This site on a DUF2795 domain-containing protein from Methanobacterium asks a binder to do two kinds of chemistry at close quarters. Its helices and loops present nonpolar proline, valine and methionine side chains beside several lysines and exposed backbone, so an antibody must cover greasy surface without leaving nearby polar groups unpartnered. No binding measurements enter into what follows, and every structure and outcome is a prediction.

Target sequence: MRGGENLAQKRQKRFNVSPAQVEKSIKGTHFPAQKQDLIQRARENHANQDVLKVLENMPDKQFNSPVDISKAMGKM

Starting antibody Fv: VH: QVQLVQSGAEVKKPGASVKVSCKASGYTSDIGNINWVRQAPGQGLEWMGWIISKIGLINYAQKVQGRVTMTADTSTSTAYMDLRSLRSDDTAVYYCARRYKVEEGGGEVEGEVWGQGTTVTVSS VL: DIVMTQTPLSLSVTPGQPASISCKSSQSLLDSDGNIELYWYLQKPGQPPQLLIYENSNRASGVPDRFSGSGSGTDFTLKISRVEAEDVGIYYCMQHLGETRTFGQGTKVEIK

Backbone model:
Amino acid sequence: MRGGENLAQKRQKRFNVSPAQVEKSIKGTHFPAQKQDLIQRARENHANQDVLKVLENMPDKQFNSPVDISKAMGKM
Amino acid sequence: QVQLVQSGAEVKKPGASVKVSCKASGYTSDIGNINWVRQAPGQGLEWMGWIISKIGLINYAQKVQGRVTMTADTSTSTAYMDLRSLRSDDTAVYYCARRYKVEEGGGEVEGEVWGQGTTVTVSS
Amino acid sequence: DIVMTQTPLSLSVTPGQPASISCKSSQSLLDSDGNIELYWYLQKPGQPPQLLIYENSNRASGVPDRFSGSGSGTDFTLKISRVEAEDVGIYYCMQHLGETRTFGQGTKVEIK
Repeated sequence: MRGGENLAQKRQKRFNVSPAQVEKSIKGTHFPAQKQDLIQRARENHANQDVLKVLENMPDKQFNSPVDISKAMGKM
Repeated sequence: QVQLVQSGAEVKKPGASVKVSCKASGYTSDIGNINWVRQAPGQGLEWMGWIISKIGLINYAQKVQGRVTMTADTSTSTAYMDLRSLRSDDTAVYYCARRYKVEEGGGEVEGEVWGQGTTVTVSS
Repeated sequence: DIVMTQTPLSLSVTPGQPASISCKSSQSLLDSDGNIELYWYLQKPGQPPQLLIYENSNRASGVPDRFSGSGSGTDFTLKISRVEAEDVGIYYCMQHLGETRTFGQGTKVEIK
């Protein structure tokens, strides 16, 4: 069943974003930063939709350093 | 109250794979954010990784990177941990755990629910 | 990885007496928001671990007030003001800074 396997593969791929990919996508961000600043930087760095989805789900707060982003990802 | 119910014990040979399931049930059926932790016999706790199922964000412990895949099925509120190329030193009890928040005494308090554990024995 | 070191590795306590467990991290667990990412767990015999203390000093849901956590920087302490029989088990500290988690090696607490 090619269609069924493809659907199962698509569901599996939704769980393939790593913190390293997210951190790479926001490289060059000036801190302090808001969530929208992270998203804008990621778009400028050509982040894919899966990475952008992670950033869109970040808490709506000020981030003072890359460590704050790592903490936020680990607490989501 | 959220409960995490894990799949049953497994006996495997070296080189095989094991897939452990962790199903959320109870007050909320959202699987949430799952940490996987293992404990070899007579040893301490070893973190293996976490998954944030709703957004597909995953992080693995370096020691198991490349041999482990963590997945979740949000429609059944079940998380999975698949460990491949098993070795005798993978013999352990495997736990899933999830943080939660609750109101107690007029304030917000955090808690954590753990599955009952899944014993995986790898022997030749 | 951040290394977590517990002392002592074993502790035998008379019922009703205080107990104190030390945990040291190889780097600061304080983030820029002022949160201290240090956690304490108890694993009773034959049970999964249970969370006792989150973010250094907050008691988790259902945890009695005889348990308290304190510390800063790299040095942290779990105190049990009056040890009861149900407190026996292995205590672990755990760091939660960033994307990884590291447990200490554990402290076994027994009643003598």

Numbering runs sequentially along each chain. Binder residues are labelled heavy or light, and all other residues belong to the target. Each mutant is made from, and compared with, the best design so far, called the parent.

## Mutant 1: light 99

With E to V at light position 99, the predicted grip on the target tightens. In CDR-L3, the glutamate lies against P19 and S70 and hydrogen-bonds to S70, but it also sits near the negative E23. Valine gives up the bond and keeps the packing, so removing the charge repulsion probably outweighs the loss. This mutant becomes the parent.

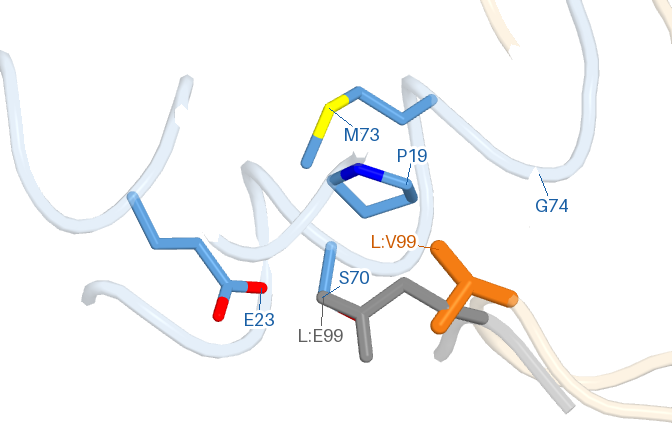
E to V at light 99 near P19, E23 and S70, with the old side chain gray, the new one orange and target residues blue. Here and below, any dashes link polar atoms that lie close in one sampled model; the text goes by what most predictions agree on, which may be fewer bonds.

## Mutant 2: heavy 58, light 33

Modeling suggests that, with I to L at heavy position 58 and D to E at light position 33, the binder retains about the same affinity. Leucine keeps the backbone hydrogen bond to V17, and glutamate keeps the salt bridge to K61. Heavy 58 leaves F15 and heavy I55 leaves V54, at little apparent cost. The parent stays.

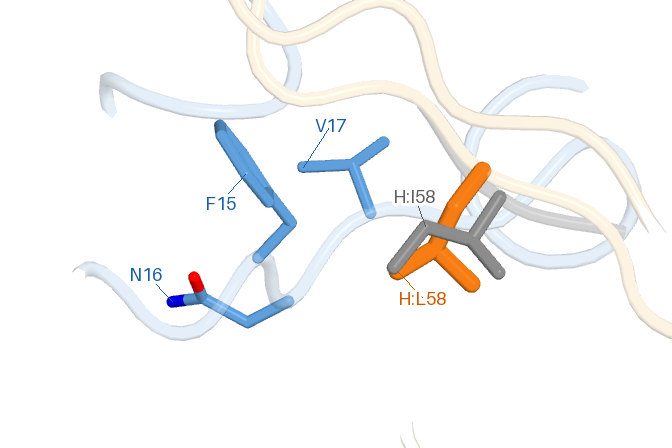
I to L at heavy 58, beside F15, N16 and V17.

## Mutant 3: heavy 55, light 97

Once I to E at heavy position 55 and L to S at light position 97 are introduced, the computed interaction weakens sharply. The glutamate hydrogen-bonds to N57 but loses isoleucine's contact with V54, while serine scarcely reaches K71. Heavy K54 also loses its bond to K53, and heavy L57 comes off P19. Either polar replacement could be responsible, and both are dropped.

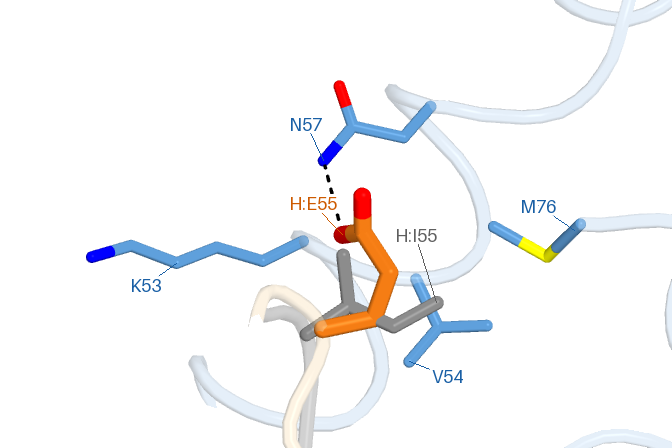
I to E at heavy 55, among K53, V54, N57 and M76.

## Mutant 4: heavy 57, light 98

The mutant with L to F at heavy position 57 and G to L at light position 98 shows a predicted affinity gain. In CDR-H2, leucine meets V17, S18, P19, V54 and M73; the larger ring keeps these and reaches V22 and M76, apparently filling a nonpolar pocket more completely. Light L98 rests on S70 and K71, which glycine only grazes. Either edit may supply the gain, and both enter the parent.

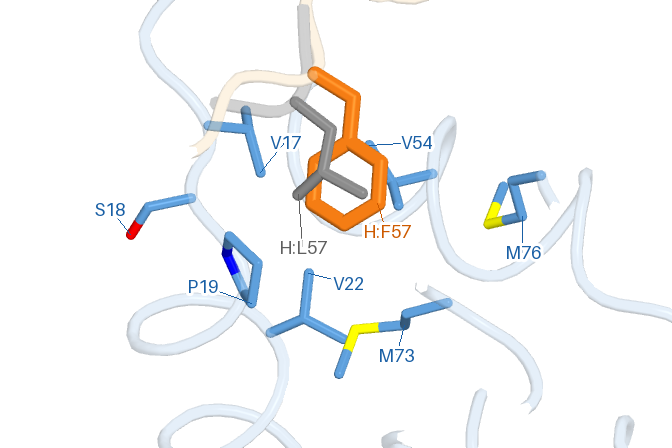
L to F at heavy 57, surrounded by V17, P19, V22, V54, M73 and M76.

## Mutant 5: heavy 30

With D to T at heavy position 30, the modeled grip neither tightens nor loosens appreciably. Neither side chain makes lasting contact with the target from this CDR-H1 position, which probably explains why removing the charge matters little. The parent is unchanged.

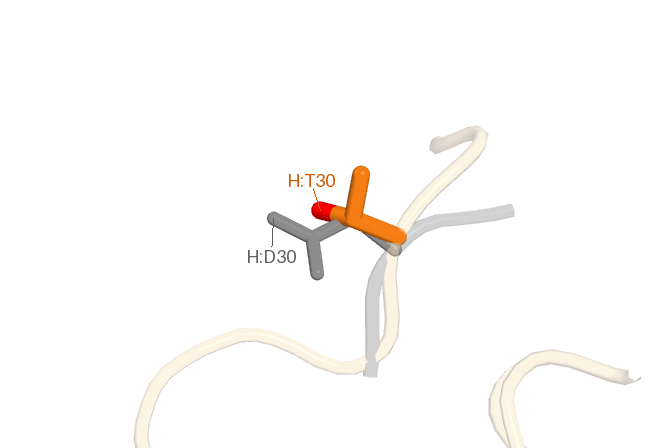
D to T at heavy 30, with no target residue close enough to draw.

## Mutant 6: heavy 55, light 32

Modeling suggests that, with I to E at heavy position 55 and S to E at light position 32, the binder loses much of its affinity. In the parent, the isoleucine lies against K53, V54 and N57, and the serine hydrogen-bonds to K61. The mutant cannot be placed reliably, so its contacts are unknown. Glutamate at heavy 55 is shared with mutant 3 and is therefore suspect, though neither mutant isolates it. Both edits are discarded.

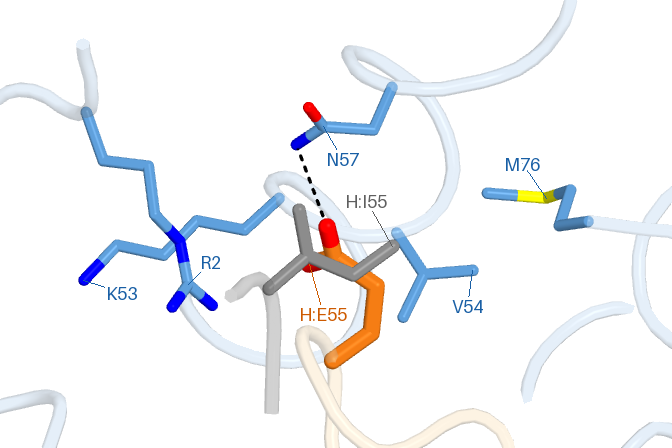
I to E at heavy 55, shown with K53, V54, N57 and M76.

## Mutant 7: heavy 52

Once I to N at heavy position 52 is introduced, the predicted interaction weakens. This CDR-H2 isoleucine sits against M76, whereas asparagine only brushes it. A polar amide is presumably a poorer partner for methionine than a branched hydrocarbon is. The parent keeps isoleucine.

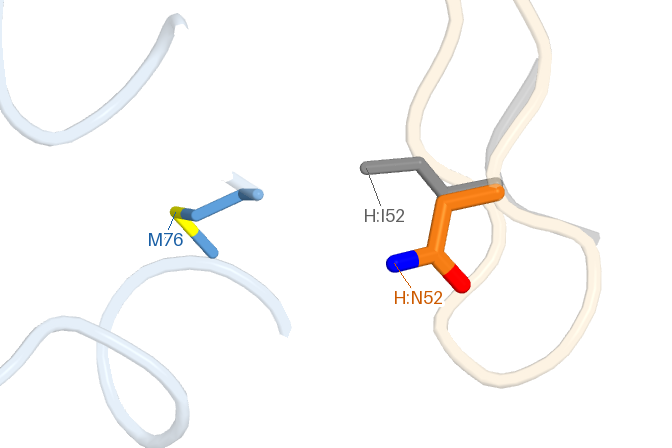
I to N at heavy 52, next to M76.

## Mutant 8: light 99

V to F at light position 99 brings a large predicted affinity loss. The ring retains valine's contacts with P19, S70 and M73 and extends to E23. Meanwhile, the hydrogen bond to the G74 backbone passes from light R101 to light H96. The contacts alone do not explain so large a loss, but the ring may crowd E23 and disturb CDR-L3. Valine stays.

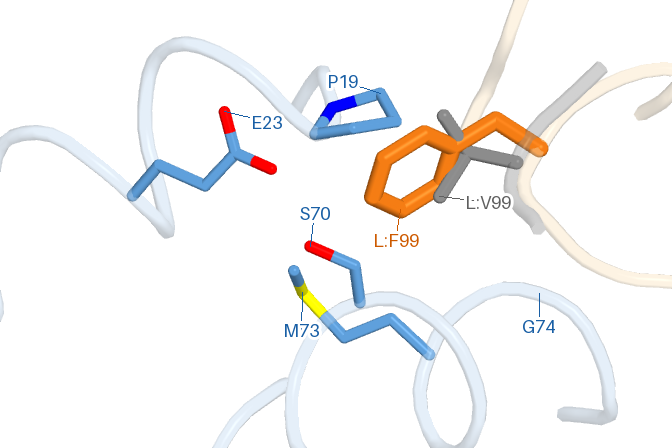
V to F at light 99, among P19, E23, S70, M73 and G74.

## Mutant 9: heavy 50

With W to Y at heavy position 50, the computed grip loosens greatly. Tyrosine gains a hydrogen bond to the M73 backbone but gives up tryptophan's packing on P19. Heavy F57 also loses V22 and M76, and light L98 loses S70, although heavy D73 now touches R11. The broad indole seems to support packing beyond its own contact, and the parent retains it.

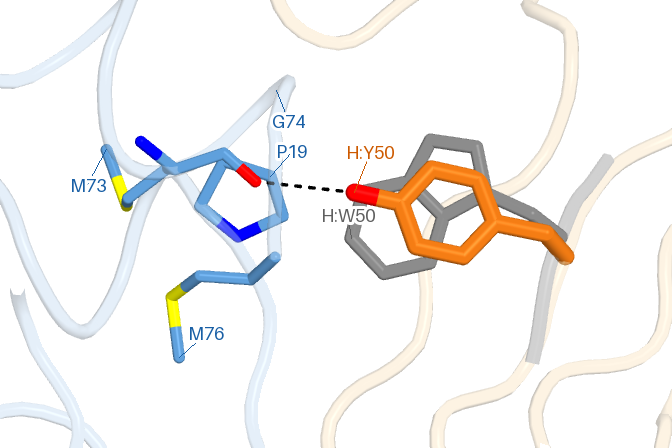
W to Y at heavy 50, near P19, M73, G74 and M76.

## Mutant 10: heavy 56, light 101

Modeling suggests that, with G to N at heavy position 56 and R to Y at light position 101, affinity stays about level. Heavy 56 bonds to V17 backbone to backbone, which asparagine can do too. Tyrosine drops arginine's bond to G74, and heavy K54 loses its bond to K53, so neither bond looks essential here. The edits are not carried forward.

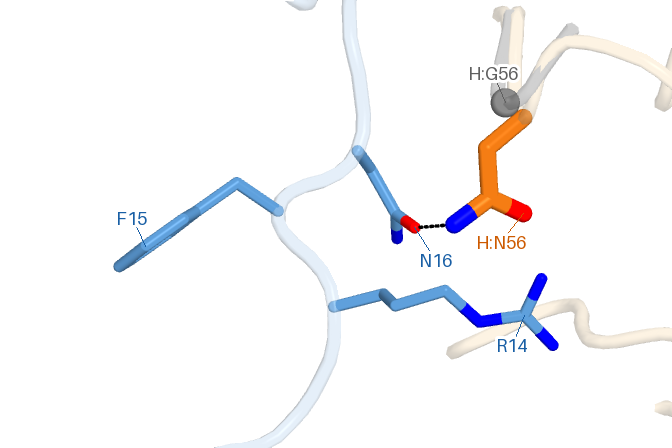
G to N at heavy 56, beside R14, F15 and N16.

## Mutant 11: heavy 33, light 98

Once N to K at heavy position 33 and L to T at light position 98 are introduced, the modeled interaction strengthens. In CDR-H1, asparagine bonds to the M76 backbone; the longer lysine reaches that of G74 as well, while light R101 lets go of G74. An ammonium group suits exposed carbonyl oxygens. Threonine keeps leucine's contacts with S70 and K71 and may better match that partly polar surface. Their contributions cannot be separated, and both edits join the parent.

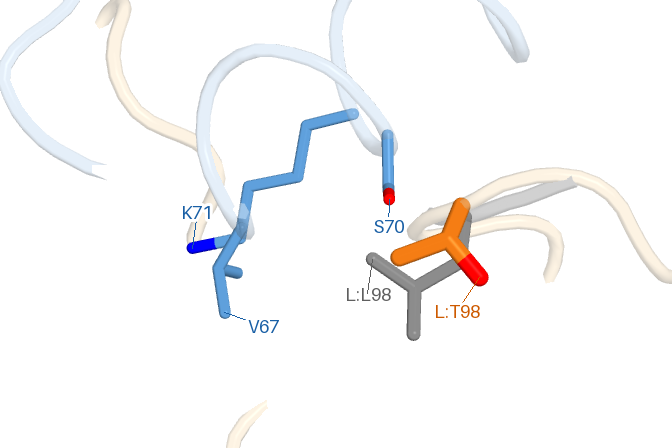
L to T at light 98, near V67, S70 and K71.

## Mutant 12: heavy 57, light 98

Combining F to L at heavy position 57 with T to L at light position 98 gives a predicted affinity loss. Heavy L57 falls short of V22 and M76, while light 98 keeps the same partners. Heavy I55 shifts from K53 to M76, light D31 loses its salt bridge to K75, and light S32 its bond to K61. An underfilled pocket is a plausible cause, but either reversal could contribute. The parent stands.

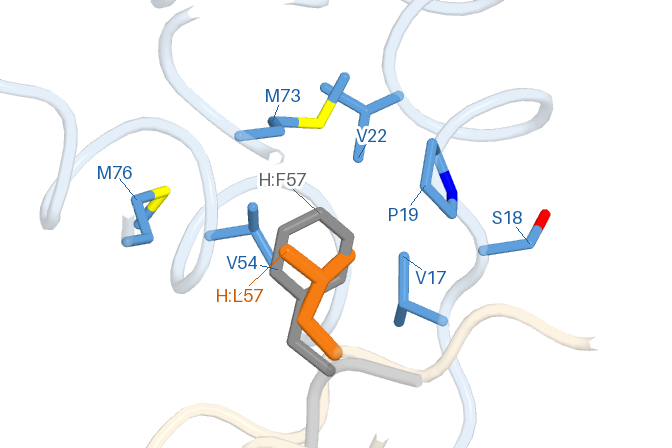
F to L at heavy 57, among V17, P19, V22, V54, M73 and M76.

## Mutant 13: light 97 and 98

With L to W at light position 97 and T to Y at light position 98, the predicted grip loosens. Tryptophan stays on K71, while tyrosine keeps S70 but trades K71 for V67. In CDR-L1, light L30 loses its backbone bond to K71, and light S32 switches from K61 to D68. The adjacent rings may be too bulky to leave the neighboring loop undisturbed. Neither is kept.

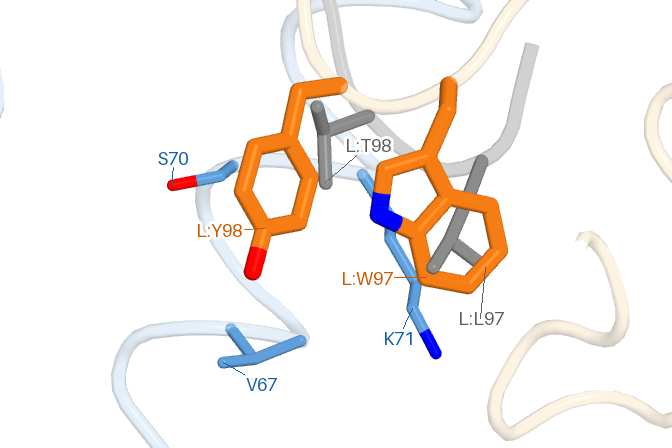
L to W at light 97 and T to Y at light 98, against V67, S70 and K71.

## Mutant 14: heavy 52 and 59

Modeling suggests that, with I to G at heavy position 52 and N to S at heavy position 59, the binder loses a great deal of affinity. Glycine leaves no side chain for M76. Serine still touches P19 as asparagine does, but heavy W50 no longer packs there. Losing the isoleucine probably contributes, in line with mutant 7, though serine's share is unknown. The parent remains.

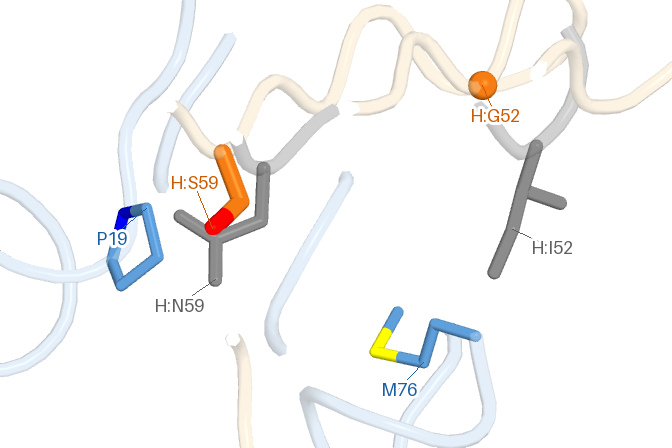
I to G at heavy 52 and N to S at heavy 59, with P19 and M76.

## Mutant 15: heavy 57, light 31

Once F to L at heavy position 57 and D to I at light position 31 are introduced, the computed interaction weakens. Leucine again misses V22 and M76. Isoleucine packs on K71 but cannot replace aspartate's salt bridge to K75, and heavy K33 loses its bond to M76. The echo of mutant 12 points toward phenylalanine, though both mutants also lose that salt bridge. These edits are set aside.

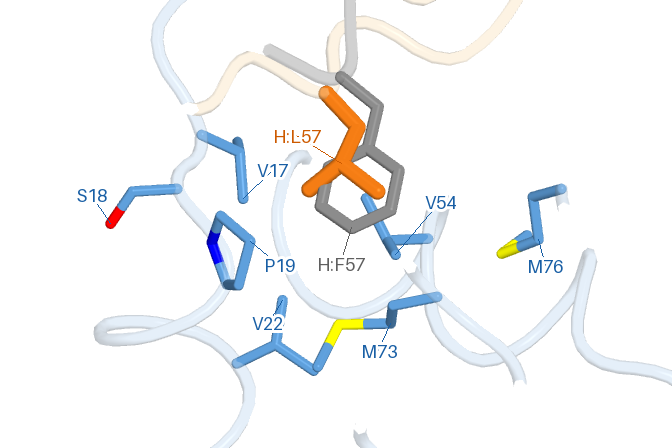
F to L at heavy 57, shown with V17, P19, V22, V54, M73 and M76.

## Mutant 16: heavy 54 and 57

K to Y at heavy position 54, together with F to Y at heavy position 57, yields a steep predicted affinity loss. Heavy Y54 only skims K53 and N57 and lacks the backbone bond to K53, although mutant 10 tolerates losing that bond. Heavy Y57 keeps most pocket contacts but loses M73. Burying a hydroxyl among nonpolar side chains may be costly, but either tyrosine could be at fault. Neither enters the parent.

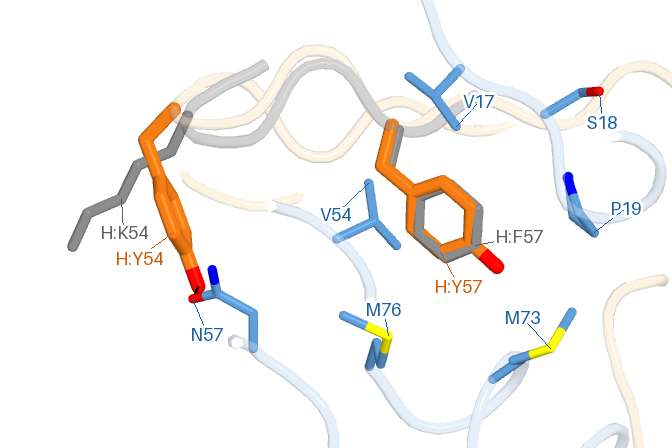
K to Y at heavy 54 and F to Y at heavy 57, near V17, P19, V54, N57, M73 and M76.

## Mutant 17: heavy 56, light 33

With G to L at heavy position 56 and D to E at light position 33, the modeled grip is essentially unchanged. Leucine preserves the backbone pairing with V17 and adds contact with R14, while glutamate again bridges to K61. As in mutants 2 and 10, these positions seem tolerant while their polar links survive. The parent is retained.

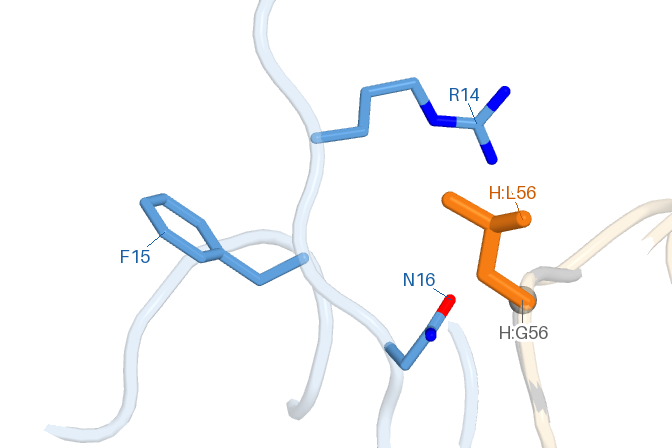
G to L at heavy 56, alongside R14, F15 and N16.

## Mutant 18: heavy 57, light 31

Modeling suggests that, with F to R at heavy position 57 and D to W at light position 31, affinity falls drastically. No trustworthy binding arrangement emerges, so any explanation rests on the parent's contacts. Arginine would bring charge into the nonpolar pocket, and tryptophan would remove an acidic partner of K75. Neither edit is adopted.

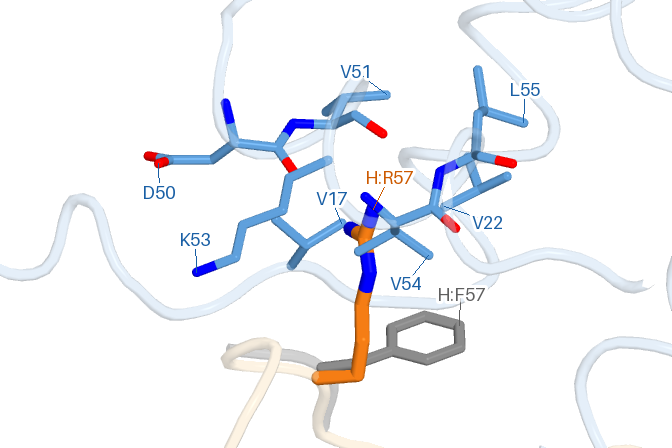
F to R at heavy 57, laid onto the parent's pose near V17, V22, K53 and V54.

## The resulting design

The best design overall is mutant 11, which has a confidently modeled interface and is predicted to bind far better than the start. It carries N to K at heavy position 33, L to F at heavy position 57, G to T at light position 98 and E to V at light position 99.

Final sequence: VH: QVQLVQSGAEVKKPGASVKVSCKASGYTSDIGKINWVRQAPGQGLEWMGWIISKIGFINYAQKVQGRVTMTADTSTSTAYMDLRSLRSDDTAVYYCARRYKVEEGGGEVEGEVWGQGTTVTVSS VL: DIVMTQTPLSLSVTPGQPASISCKSSQSLLDSDGNIELYWYLQKPGQPPQLLIYENSNRASGVPDRFSGSGSGTDFTLKISRVEAEDVGIYYCMQHLTVTRTFGQGTKVEIK

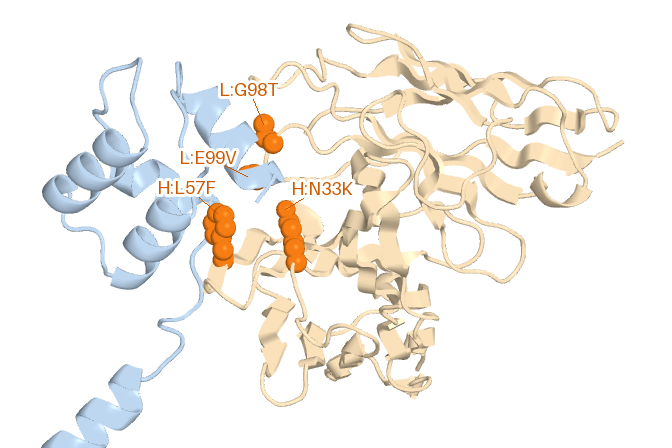
The final complex, with the target pale blue, the binder pale orange and side chains that differ from the start as orange spheres.

## What the target wants

The predictions favor a nonpolar core built on CDR-H2: tryptophan at heavy 50 against P19, isoleucine at heavy 52 against M76, and phenylalanine at heavy 57 in the pocket lined by V17, P19, V22, V54, M73 and M76. Light 99 does best with a small, uncharged valine. Single edits support the choices at heavy 50, heavy 52 and light 99. Paired edits support heavy F57, along with aliphatic residues at heavy 55 and light 97 and threonine at light 98.

Around that core, the favored design offers heavy K33 to the G74 and M76 backbone and pairs the backbone of heavy 56 and 58 with V17. Acids at light 31, 37 and 55 meet K75, and another at light 33 meets K61, though light 37 and 55 are untested. Heavy 30, 56 and 58 tolerate the substitutions tried.

The models argue against an acid or a large ring at light 99, paired aromatics at light 97 and 98, and polar or charged replacements at heavy 52, 55 and 57. They also disfavor trading the packing of heavy W50 for a hydrogen bond.